The target is the N-terminal of MaoC-like dehydratase domain-containing protein from Pseudomonadota, possibly a single domain of it.

Target sequence: MVDPLTTFEAAEIGRPLREGHIRLTQADVDAFCALLGYDDPAYRADAPGGPVAPTSMGLTFGLRLGWEADVFPPGAIRVGDRNRYGVPARPGDDLTTVLTITARFVRRERKFLEYEMVTRNRTGDLVCSVAFTAIVP

Starting nanobody, numbered sequentially along the chain: QVQLQESGGGLVQAGGSLRLSCAASAADRFIVGMGWYRQAPGKERAAAAAADSGGTTTAADSVKGRFTISRDNAKNTVYLQMNSLKPEDTAVYYCAALKWRSTISMYWGQGTQVTVSS

All structures and changes in binding described here come from computation, and none has been measured.

## Round 1

What does L98→Y do in the binder's CDR3?

It is predicted to be damaging, and the starting design remains the parent sequence. L98 rests against A31, F32 and L35 on a target helix, a hydrophobic patch well suited to leucine. With tyrosine, the model finds no reliable way to dock the binder. The larger ring and its polar hydroxyl may fit this patch poorly.

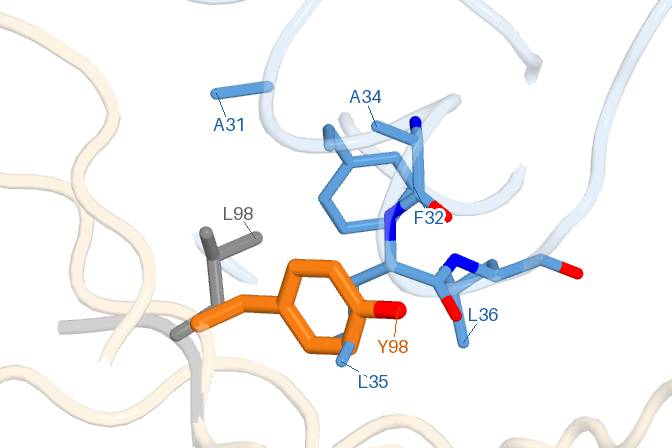
L98→Y is overlaid on the parent's pose near target A31, F32 and L35, with the old side chain gray, the new one orange and target residues blue. Only one of the repeated predictions is pictured each time, with dashes for its possible hydrogen bonds; the discussion ignores those that don't recur across predictions.

## Round 2

How does the binder fare with F30→E + A50→Y + S53→Y, spanning CDR1 and CDR2?

It ranks lower, and the mutations are dropped. In the parent sequence, F30 lies against target R64, A50 meets target L36, and S53 grazes target T60 and L63. The variant has no dependable pose to inspect. Exchanging a ring for a charge could cost packing, and tyrosines could crowd sites that held small residues, but the effects cannot be separated.

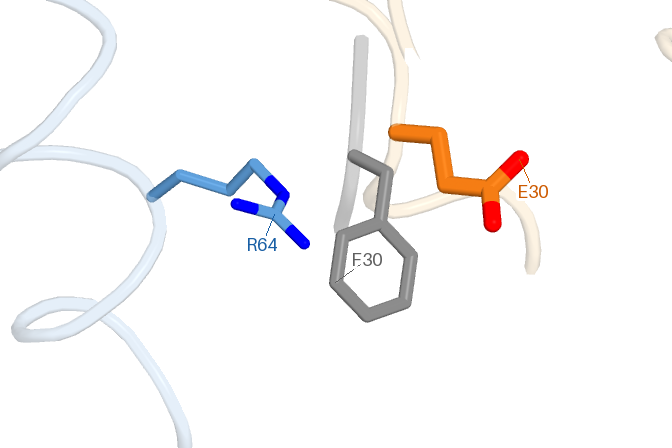
F30→E is overlaid on the parent's pose beside target R64.

## Round 3

What comes of T58→S in CDR2?

The result is a predicted gain, and S58 joins the parent sequence. Threonine hydrogen-bonds to the backbone of target L36 and packs against target L36 and Y38. Serine, a methyl group smaller, keeps the bond and the Y38 contact but gives up the L36 packing. In CDR1, binder F30 now reaches target W67, and binder R29 bonds to that residue's backbone. The smaller side chain may let the binder settle a little differently.

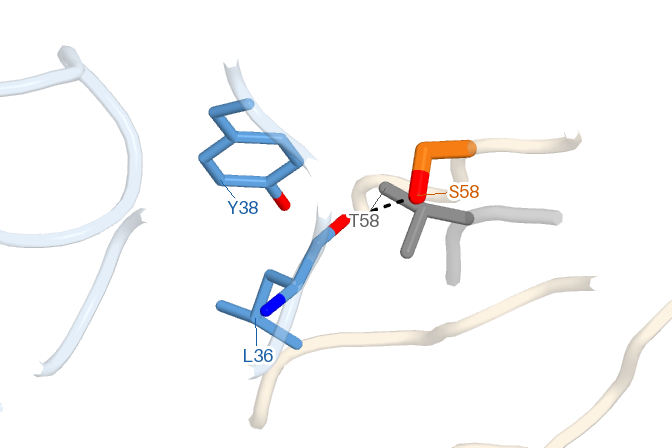
T58→S is shown with target L36 and Y38.

## Round 4

And if CDR1 receives D28→G?

The binder is far more likely to bind, by the model, and G28 is carried forward. The aspartate has no consistent target contact, and glycine only brushes target W67, so the explanation probably lies elsewhere. Binder F30 adds packing against target L63, and the backbone of binder I104 bonds to the target's own D28. Meanwhile, binder R29 and D52 lose their hydrogen bonds to target W67 and S56, and binder S58 leaves target Y38. Glycine may allow a better loop shape, or removing the charge may help, though the contacts do not settle which.

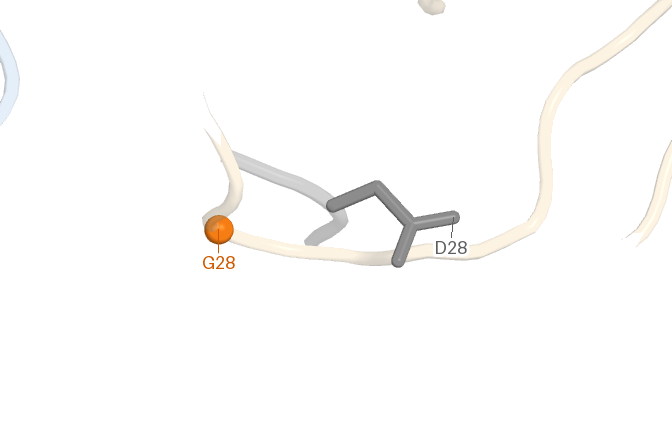
D28→G is shown with the old binder overlaid on the new pose and no target residue near enough to draw.

## Round 5

Where does M106→L, in CDR3, leave the design?

It brings a large predicted loss and is discarded. Methionine lies across target A34 and L35, whereas leucine holds only L35. The preceding round's new contacts, binder F30 with target L63 and binder I104's bond to target D28, disappear, as does binder A50's packing on target L35. Fresh contacts from binder F30 to target E68 and binder W100 to target L24 and D28 apparently do not compensate. Leucine's particular shape may nudge the whole interface, even though it is hydrophobic like methionine.

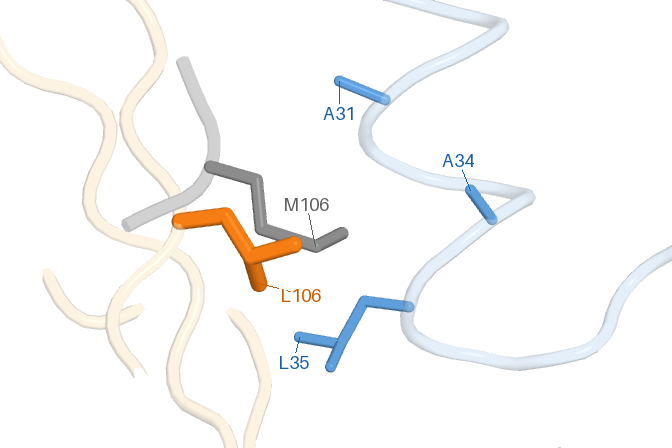
M106→L is shown with target A31, A34 and L35.

## Round 6

What is the effect of I31→V + T56→V, in CDR1 and CDR2?

This variant is expected to be a weaker binder, so the parent sequence stands. Neither residue at binder position 31 keeps a lasting contact with the target. Binder T56 packs against target S56, while valine only skims S56 and Y38. Losing threonine's hydroxyl beside these polar groups could matter, but so could a change in how residue 31 supports its loop.

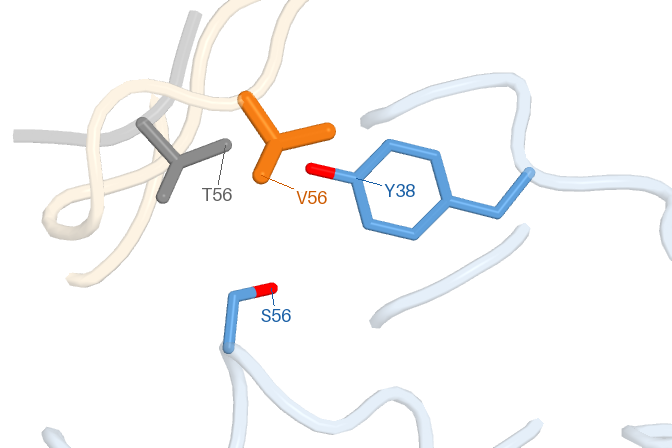
T56→V is shown with target Y38 and S56.

## Round 7

What happens with A50→W in CDR2?

The design ranks far lower, and alanine stays. Binder A50 sits against target L35 and L36, and with tryptophan no convincing complex emerges. A methyl group already reaches these leucines, which suggests little room for a large ring, however hydrophobic. That reading also fits the lower rank of the round 2 variant carrying tyrosine here.

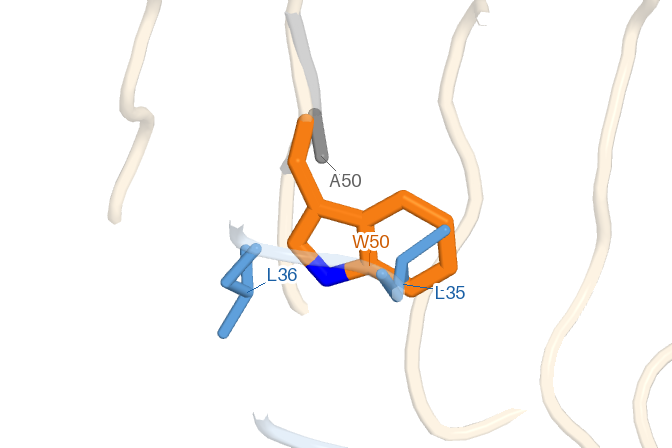
A50→W is overlaid on the parent's pose next to target L35 and L36.

## Round 8

How does F30→W + D52→E + L98→Y, touching every CDR, compare with the parent sequence?

It is predicted to be severely damaging and is not kept. Binder F30 had been packing against target L63, R64 and W67, binder D52 against target F32, and binder L98 against target A31, F32 and L35. Each side chain grows, and the model can no longer place the binder with confidence. L98→Y was unfavorable alone and probably contributes, leaving the other mutations' roles uncertain.

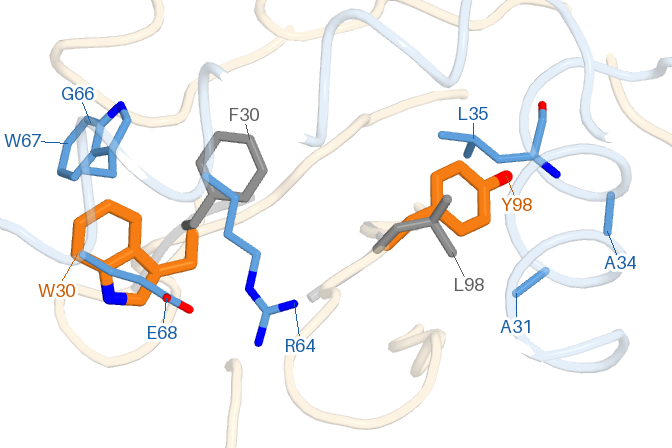
F30→W and L98→Y are overlaid on the parent's pose, with target residues including A31, L35, R64 and W67.

## Round 9

What about F30→I + I104→L, in CDR1 and CDR3?

The pair gives a large predicted loss and is set aside. Where binder F30 spans target L63, R64 and W67, isoleucine reaches only R64. Binder L104 keeps the backbone bond and packing with target D28 but trades target A31 for F32. Binder D52, T56 and M106 also lose packing, although R29 and W100 gain contacts. The shrunken footprint at position 30 is a plausible cause, but neither mutation is isolated here.

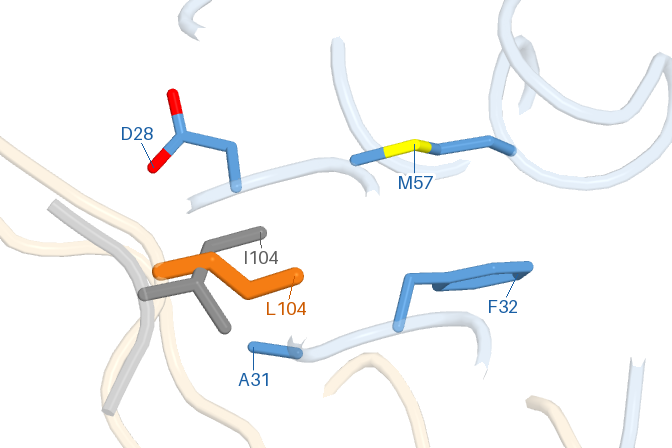
I104→L is shown with target D28, A31, F32 and M57.

## Round 10

What follows from V32→P + S53→A + R101→E, spread over the CDRs?

The combination is predicted to be advantageous and enters the parent sequence. Binder P32 touches target F32 and T60 more lightly than valine did, and binder A53 just grazes target L63. Binder E101 keeps the backbone hydrogen bond to target R64. Binder F30 gains target T60 and E68, including a backbone bond to the latter, while binder T56 slips off target S56.

Proline may stiffen CDR1 in a useful shape, and an acid may suit the neighborhood of the positive R64 better than arginine, although no salt bridge appears. The credit belongs to the set.

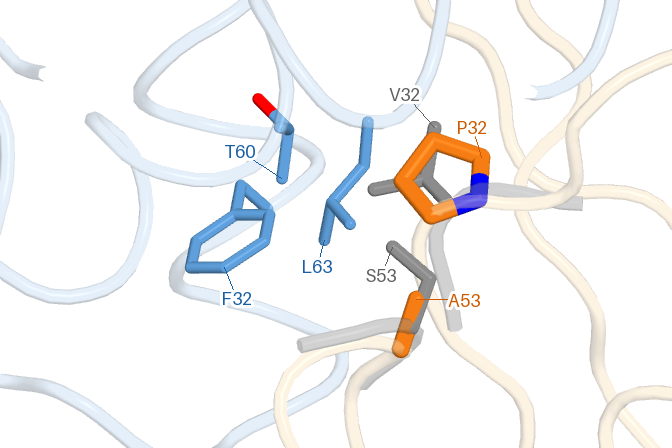
V32→P and S53→A are shown with target F32, T60 and L63.

## Round 11

How does G33→A + D52→T, in CDR1 and CDR2, turn out?

It ranks higher, and both mutations are retained. Binder G33 only brushes target L35, while alanine also makes light contact with target F32 and L36. Binder T52 packs against F32 and L36 as aspartate did, without bringing a charge to that hydrophobic surface. Binder P32, Y37 and T56 pick up packing on target T60, L35 and S56 respectively, and binder F30 lets go of target E68. A snugger, less polar fit is a reasonable explanation, with each mutation's share unknown.

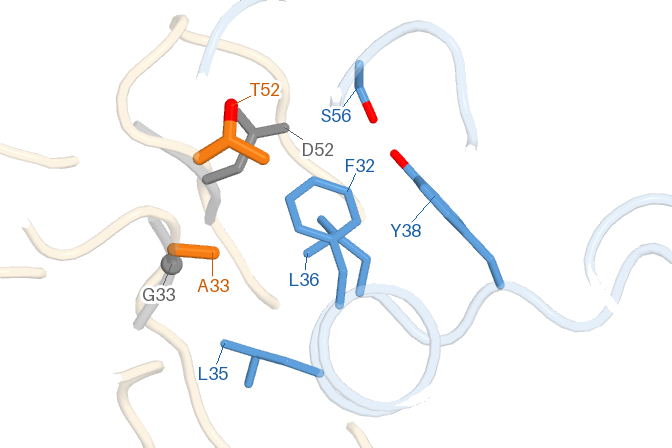
D52→T and G33→A are shown with target F32, L35, L36, Y38 and S56.

## Round 12

What does F30→E do on its own in CDR1?

The variant is much less likely to bind, by the model, so phenylalanine remains. The ring lies against target T60, L63, R64 and W67, whereas glutamate manages only a faint contact with L63. Binder G28 loses its backbone bond to target W67 and binder M106 leaves target A34, though binder W100 gains target M57. Despite the nearby R64, this site seems to call for a flat hydrophobic surface more than an opposite charge.

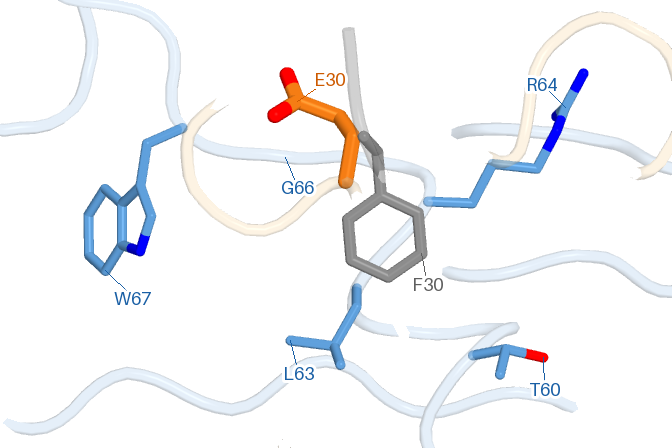
F30→E is shown with target T60, L63, R64, G66 and W67.

## Round 13

What about the neighboring CDR1 mutation, R29→L?

It is predicted to be tolerated, ranking about level, and the parent sequence keeps R29. Arginine formed a salt bridge with target E68 in the starting design but by now only skims target W67. Leucine bonds to W67 through its backbone, while binder M106 loses target A34. Neither side chain seems to contribute much here.

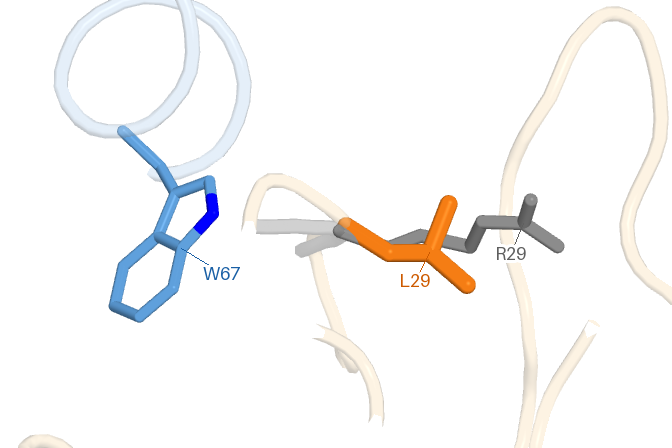
R29→L is shown beside target W67.

## Round 14

How does the design respond to M106→T in CDR3?

Predicted binding is essentially unchanged, and methionine stays. Threonine gives up the packing on target A34 and L35 and only grazes target A31, which binder L98 no longer packs against. Framework residue Y37 of the binder gains a hydrogen bond to the backbone of target L35, perhaps offsetting this. Losing A34 is therefore unlikely to explain round 5 by itself. Leucine's shape or the different parent sequence may account for the contrast.

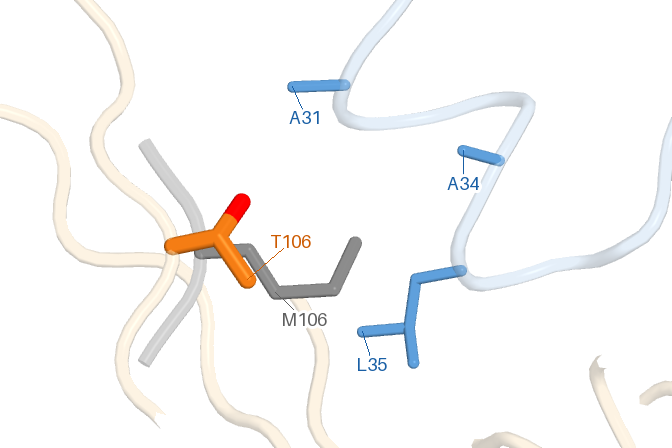
M106→T is shown with target A31, A34 and L35.

## Round 15

What does S58→E change in CDR2?

It ranks about the same and is not adopted. Glutamate keeps the packing on target L36 and exchanges serine's bond to the L36 backbone for packing and a hydrogen bond with target Y38. Binder G28's bond to target W67 and binder M106's contact with target A34 are lost. The new interactions appear roughly to balance the old.

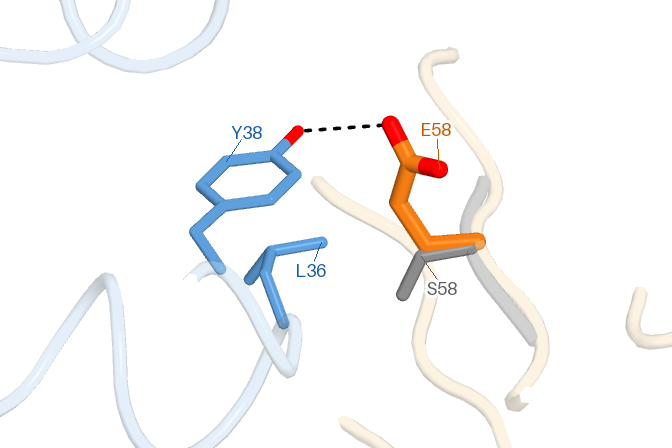
S58→E is shown with target L36 and Y38.

## The final design

The best design comes from round 11 and carries D28→G + V32→P + G33→A + D52→T + S53→A + T58→S + R101→E. It has a confidently modelled interface and is expected to be a much stronger binder than the start.

Final sequence: QVQLQESGGGLVQAGGSLRLSCAASAAGRFIPAMGWYRQAPGKERAAAAAATAGGTTSAADSVKGRFTISRDNAKNTVYLQMNSLKPEDTAVYYCAALKWESTISMYWGQGTQVTVSS

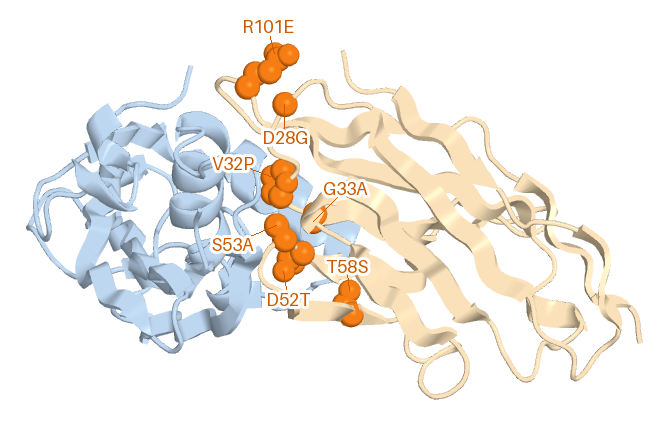
The final complex has the target in pale blue, the binder in pale orange and the side chains that differ from the start as orange spheres.

The predictions favor close, largely hydrophobic packing on two helical stretches of the target. Against target T60, L63, R64 and W67, they favor phenylalanine at binder position 30, with glycine at 28. Binder W100, never varied, covers target I22, T60, F61 and R64. Against target A31 to L36, they favor leucine at binder 98 and alanine at 50, with A33 and T52 helpful as a pair. Binder P32, A53 and E101 are likewise supported only as a group.

Hydrogen bonds involving backbone atoms join binder G28, Y37, S58, E101 and I104 to target W67, A34, L36, R64 and D28 respectively. Binder position 58 accepts serine or glutamate, 29 arginine or leucine, and 106 methionine or threonine. The predictions argue against large rings at binder 50, tyrosine at 98, glutamate at 30, leucine at 106 and a return to aspartate at 28.